Q: The target is an acyl carrier protein from Streptosporangiaceae: MDESRASIAAVISCTVAQVTGRESPREDPHLNLLDDFGVDSLALLEVVEILEKRFQVTIPDEDTGQMRTLGDLMSVLQRLTDPTSLRHR

The starting design is a 77-residue minibinder: SSSSPSSVAAVLRFADELVDEVLREVEEEKDKEAAIAFLQRKIDRLRKIIKRNPDSIRARVLRKLARVLEVVLEQLQ

A model of the two together, with the target as the first chain:
């Protein structure tokens, strides 16, 4: 769903800017969270918790520990919000 | 099942990385007051994360980490 992906990317960029106090990152999935936006491990946890609340999902700690890029965040959220991957809840 | 072994291991690994990052920056900071301010900010942010979901395994690990950083902060002051 293209609208959902665009919304996810925009929410991620806004969240990263909110947590780091920096300008919103470009929505380039290859950009590195730490090296390009200063999202260290603690900032990543803050971003993850805000995203969990906003999308009403639980991001596994295994995924959080493996995230390095904006694309990693996008991919995890797309997976967790994809209707075909959700249980009948 | 709410605390599977792989989930606990992932949280512990993440906490180790976080500690290494914070302590490295504290060690590299030549201005003592800047190091104290940096460390205080990290501790405050940890406390906010813990408060949002205080009963989680993530929060339990982060509380131990916050205690470690508080000791380092006290030694700097």
């Amino acid at each position: 769903m293209d609208e959902s992906r665009a919304s996810i990317a925009a929410v991620i960029s806004c969240t990263v800017a909110q947590v780091t106090g920096r300008e919103s990152p470009r929505e380039d999935p290859h950009l590195n969270l730490l090296d390009d936006f200063g999202v260290d491990s603690l900032a990543l946890l803050e971003v993850v918790e805000i995203l969990e609340k906003r999308f009403q999902v639980t991001i596994p700690d295994e995924d959080t520990g493996q995230m390095r890029t904006l694309g990693d965040l996008m991919s995890v959220l797309q997976r967790l919000t994809d209707p075909t991957s959700l249980r009948h809840r | 099942s709410s605390s599977s072994p792989s989930s606990v291991a992932a949280v512990l690994r993440f906490a180790d990385e976080l500690v290494d990052e914070v302590l490295r920056e504290v060690e590299e900071e030549k201005d003592k007051e800047a190091a104290i301010a940096f460390l205080q900010r990290k501790i405050d942010r940890l406390r906010k994360i813990i408060k949002r979901n205080p009963d989680s395994i993530r929060a339990r690990v982060l509380r131990k980490l916050a205690r470690v950083l508080e000791v380092v902060l006290e030694q700097l002051q």

Where do they meet?

A: At a mostly helical site, where the target's S41, L42 and L45 lie among the acidic D40, E46, E49, E52, D61 and E62. The binder faces it with three helices. All structures here, and all gains, losses and neutral effects, are computed rather than measured. Each variant carries substitutions in the binder and is compared with its parent, the best design so far.

Q: What do S6A and I49L do together?

A: The variant ranks far higher and becomes the parent. In helix 1, alanine gives up serine's hydrogen bond to target E62. In helix 2, leucine keeps isoleucine's contacts with target L45, E46 and E49 but leaves L42, while binder F14 gains target L44. Better nonpolar fit may outweigh the lost bond, though neither substitution can be credited alone.

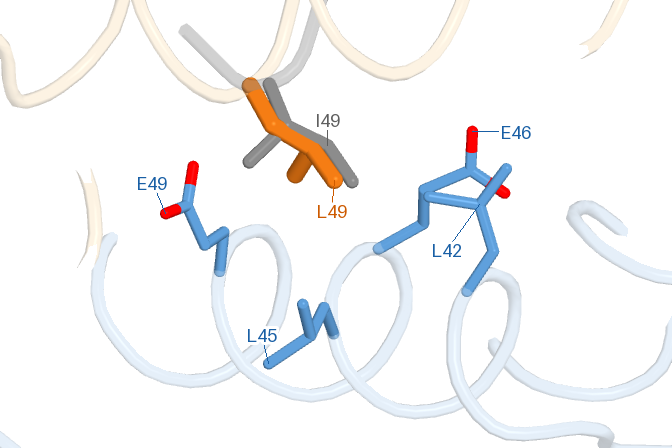
I49L is shown with the old side chain gray, the new one orange, and target L42, L45, E46 and E49 blue. In every panel, a dashed line is a polar contact in that particular model; only those that persist from model to model count as bonds in the text.

Q: What about V11K with L18N, in helix 1?

A: The pair is far inferior by the score. In the parent, V11 rests against target D61, and L18 against target S41 and L42. The variant has no reliably predicted placement, so any explanation is inference, but polar replacements may cover this surface poorly.

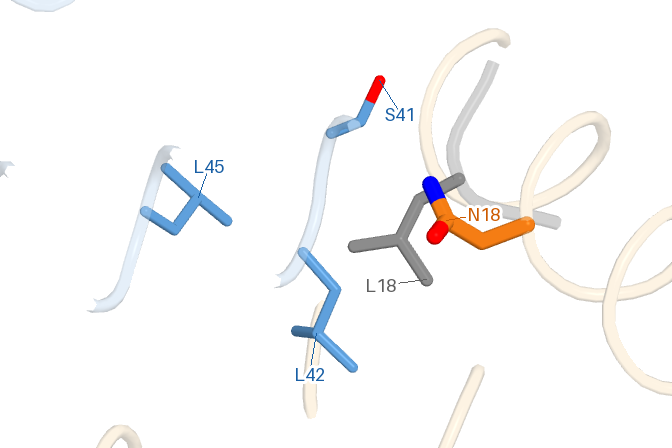
L18N is shown beside target S41, L42 and L45.

Q: And E21R with E25S, further along that helix?

A: This ranks far lower. Both glutamates sit near the like-charged target D40, but binder E21 also hydrogen-bonds to the side chain and backbone of target S41. Losing those bonds may cost more than relieving repulsion gains, although the new complex is too uncertain to tell.

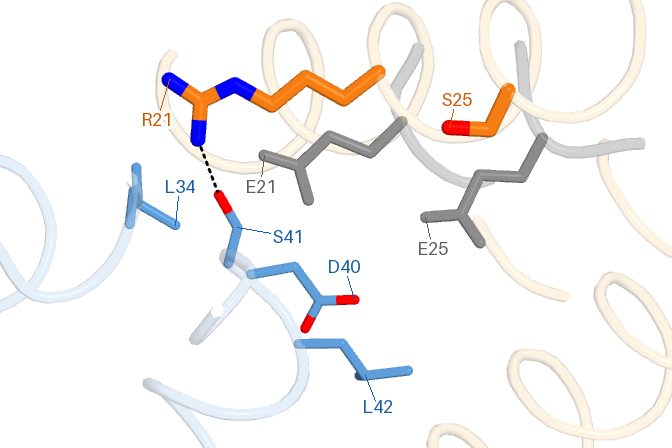
E21R and E25S appear with target L34, D40, S41 and L42.

Q: How does I57L fare in helix 3?

A: It is expected to enhance affinity and is carried forward. Neither side chain has a lasting contact with the target, so the contacts do not explain the gain.

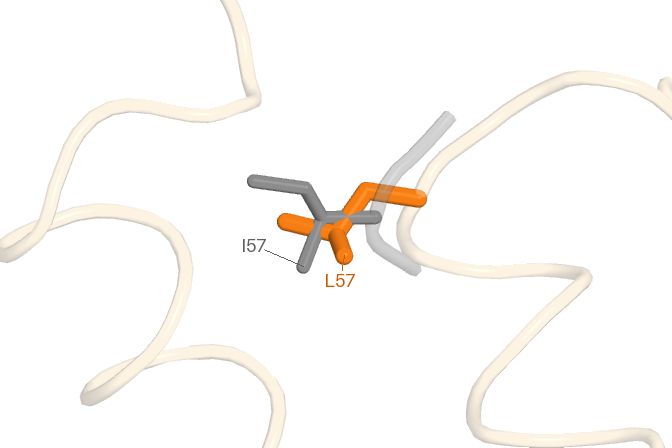
I57L is shown with no target residue near enough to draw.

Q: What happens with L49H and the loop substitution N53R?

A: They are expected to reduce affinity greatly. Histidine keeps leucine's neighbors and adds a hydrogen bond to target E49, while position 53 goes from grazing target E49 to grazing T58. Elsewhere, binder A10, F14 and L62 lose contact with target D61, L44 and L45, respectively. Together the substitutions may disturb how the helices sit.

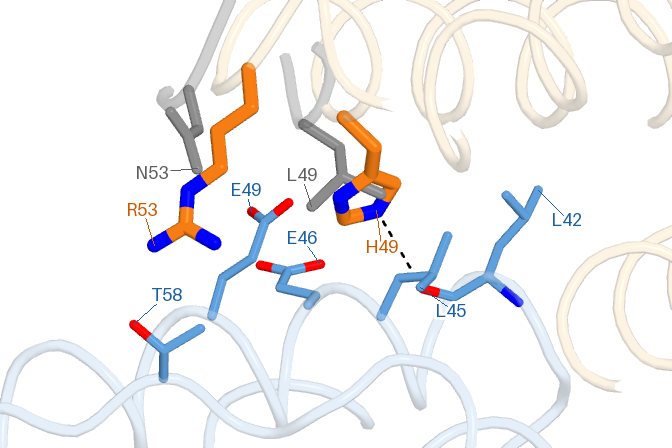
L49H and N53R appear with target L42, L45, E46, E49 and T58.

Q: What does E25K do alone?

A: It ranks about level with the parent and is not kept. Lysine removes a negative charge near target D40 but finds no steady partner, and binder A6 settles against target E62. That repulsion probably costs little.

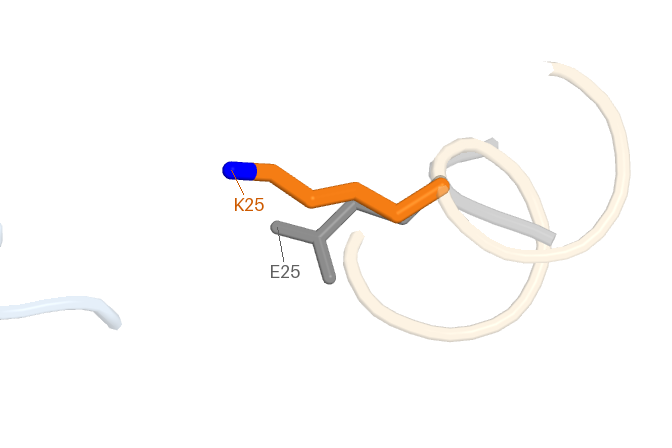
E25K is shown without target residues, none being close enough.

Q: And L18M?

A: Predicted affinity is essentially unchanged, so the parent stays. Methionine lies against target S41 and L42 as leucine does, suggesting that either nonpolar side chain can cover this spot.

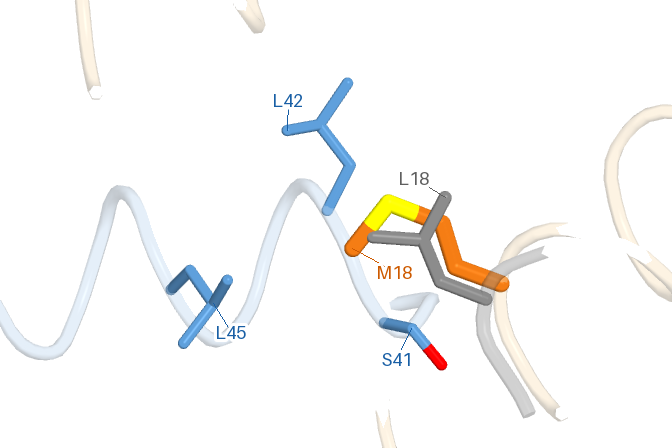
L18M appears beside target S41, L42 and L45.

Q: What comes of R45Q, in helix 2?

A: The variant ranks far lower. Arginine both leans on target L42 and forms a salt bridge with target E46. Glutamine, shorter and neutral, keeps only the first contact, which points to the charge pair as the important loss.

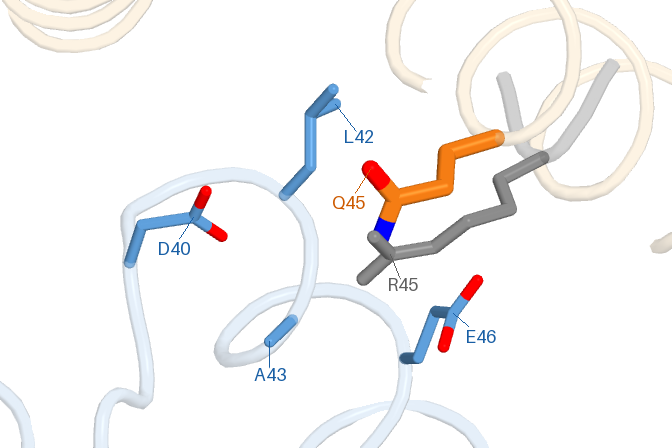
R45Q is shown with target D40, L42, A43 and E46.

Q: How about F14H with L18K?

A: A large reduction in affinity is expected. The parent's F14 spreads across target S41, L44, L45, T64 and G65, with binder L18 covering target S41 and L42. No dependable arrangement emerges for the variant. Burying polar or charged groups against leucines is plausibly costly, but the two effects cannot be separated.

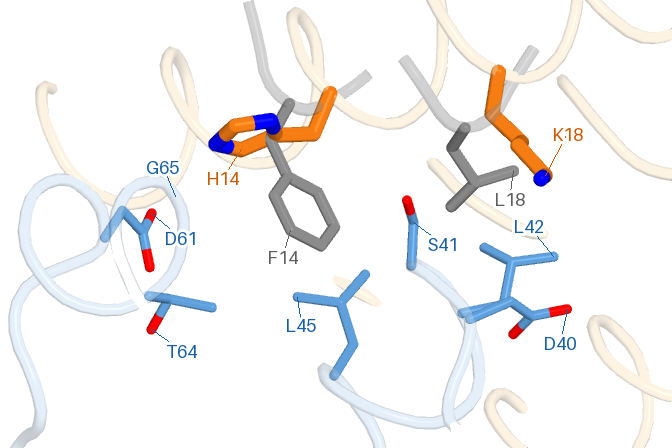
F14H and L18K appear with target residues including S41, L42, L45, T64 and G65.

Q: What does K42L do in helix 2?

A: It is far inferior by the score. Lysine pairs with target D40 and rests on target L42; the new leucine loses the salt bridge and only brushes target L42. Binder R45 picks up a bridge to target D40, but binder F14 loses target L44, T64 and G65. The lysine may therefore help position the wider interface.

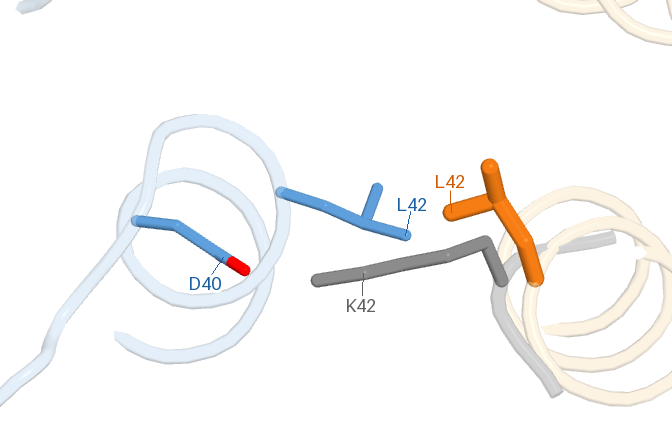
K42L is shown beside target D40 and L42.

Q: And F14I?

A: This ranks higher and becomes the parent. Isoleucine keeps target L45, T64 and G65 while giving up S41 and L44, and binder K42 comes off target L42. A compact nonpolar side chain may fit more comfortably than the ring, even with fewer contacts.

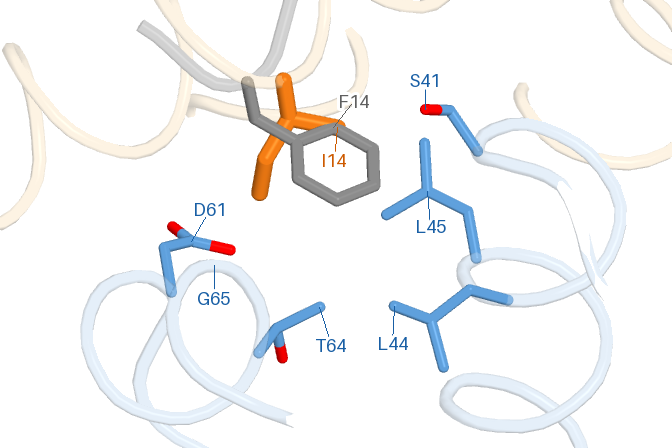
F14I appears with target S41, L44, L45, D61, T64 and G65.

Q: What is the effect of R45H?

A: It is expected to reduce affinity sharply. Histidine still touches target L42, but a hydrogen bond replaces the salt bridge to target E46. Binder R52 now bridges to that glutamate, and binder L46 and L49 reach target L42, without making up the difference. As with glutamine, the loss of a long, positive side chain seems to matter.

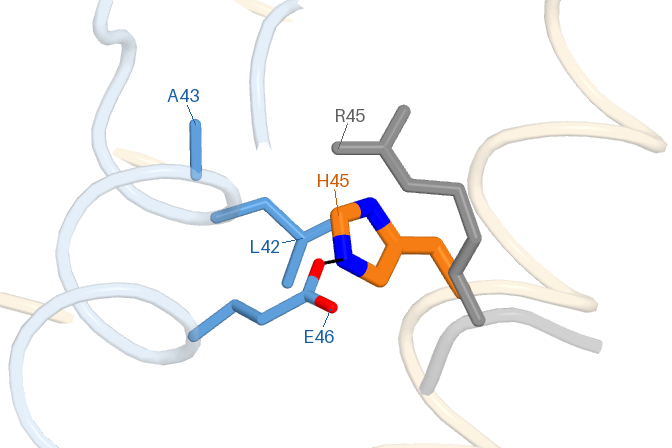
R45H is shown with target L42, A43 and E46.

Q: How does K42L fare now that the parent carries I14?

A: It ranks lower, though by less than before. This time the leucine sits properly against target L42, but the bridge to target D40 is again gone. Nonpolar contact apparently does not replace that charge pair.

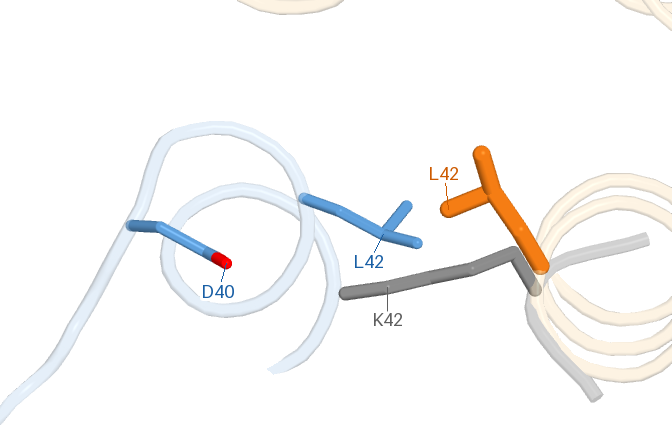
K42L appears next to target D40 and L42.

Q: What about I14V with R45A?

A: By the score, the pair is far inferior. Valine retains target L45 but loses T64 and G65. Alanine retains target L42 but cannot bridge to target E46. Both shorter side chains surrender contacts, and either or both could account for the drop.

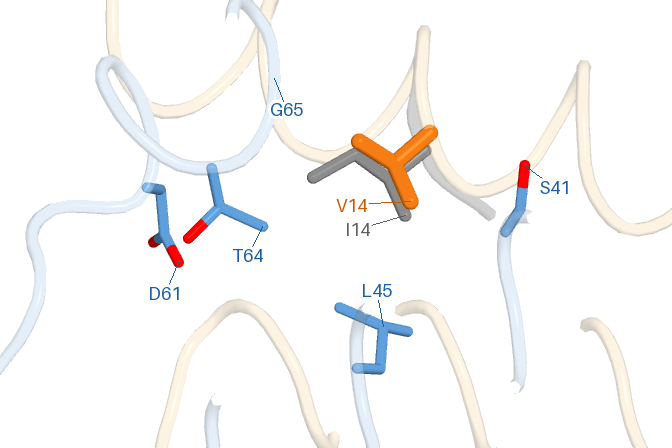
I14V is shown with target S41, L45, D61, T64 and G65.

Q: And E17P, in helix 1?

A: It ranks far below the parent. Both residues only skim target S41, but binder S7 loses a hydrogen bond to target D61, and binder R58 gains contact with target L45. Proline lacks the backbone amide hydrogen that a helix uses, so it may distort helix 1.

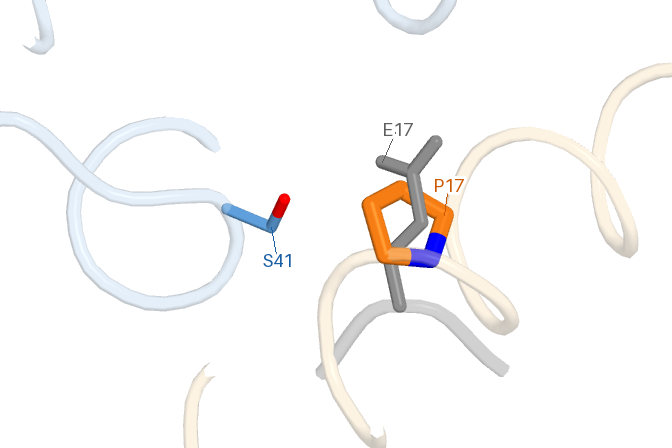
E17P appears beside target S41.

Q: What happens with R58N, in helix 3?

A: Expected affinity is greatly reduced. Arginine forms salt bridges with target E49, E52 and D61 and hydrogen-bonds to the backbone of target I59. The variant cannot be placed with confidence; asparagine presumably lacks both the reach and the charge for this acidic cluster.

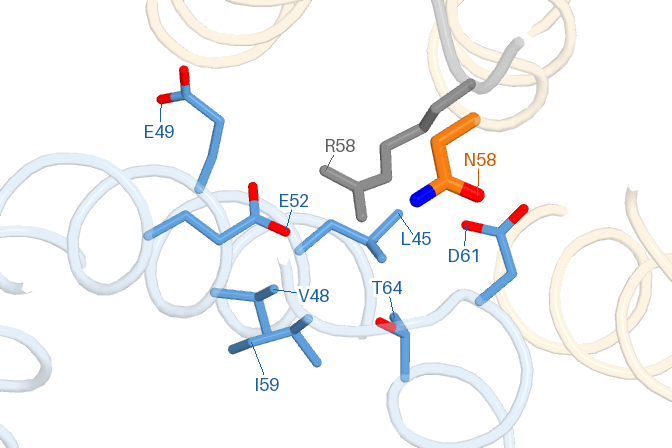
R58N is shown with target residues including E49, E52, I59 and D61.

Q: What do L18M and L65N do together?

A: The variant is superior by the score, and both are carried forward. Methionine preserves the contacts with target S41 and L42, and binder L46 gains target L42. Position 65, in helix 3, has no steady target partner before or after. L18M alone is neutral in an earlier parent, so the gain could reflect L65N, the combination or the changed background; the contacts do not settle it.

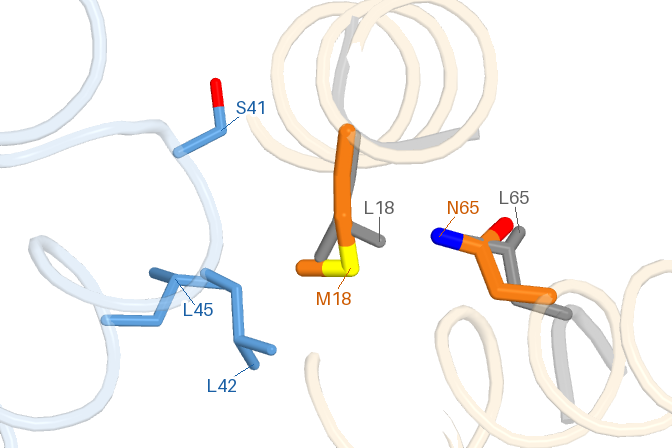
L18M and L65N appear with target S41, L42 and L45.

Q: How about S7F, in helix 1?

A: It ranks far lower. Serine hydrogen-bonds to target D61 and has a backbone hydrogen bond with target E62. Phenylalanine instead lies against target P60, D61 and E62, while binder R58 loses its links to target E52 and I59. A bulky ring probably suits this acidic edge poorly and unsettles the neighboring polar network.

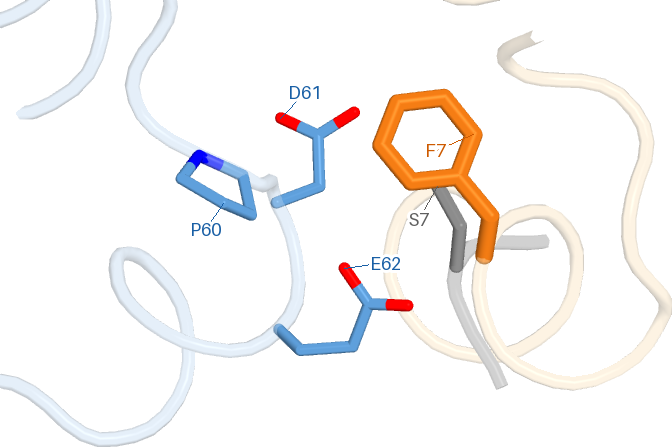
S7F is shown beside target P60, D61 and E62.

Q: Which design is best overall?

A: The one carrying S6A, F14I, L18M, I49L, I57L and L65N, which ranks far higher than the start and has a confidently predicted interface.

Its sequence is: SSSSPASVAAVLRIADEMVDEVLREVEEEKDKEAAIAFLQRKIDRLRKLIKRNPDSLRARVLRKNARVLEVVLEQLQ

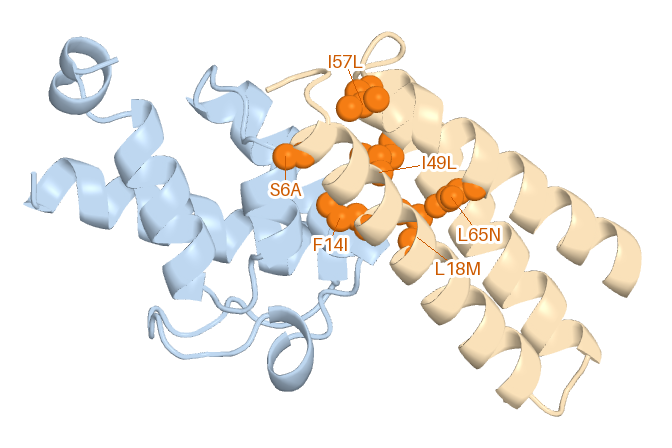
The whole complex is shown with the target pale blue, the binder pale orange, and side chains that differ from the start as orange spheres.

Q: What does this target want from a binder?

A: The predictions favor a nonpolar center ringed by specific polar partners. Binder I14, M18, L46, L49 and L62 cover the target's L42 and L45. Isoleucine is preferred to phenylalanine at binder position 14, and either leucine or methionine serves at 18.

Around that center, they favor long, positive side chains: binder K42 for target D40, binder R45 for target E46, and binder R58 for target E49, E52 and D61. They also favor a small hydrogen-bonding serine at binder position 7 and probably binder E21 opposite target S41, though that glutamate is changed only as part of a pair.

They argue against removing those salt bridges, placing a bulky ring at binder position 7 or putting proline within helix 1. Polar replacements at binder positions 11, 14, 18 and 49 also look unfavorable, with the caution that each comes with a second substitution.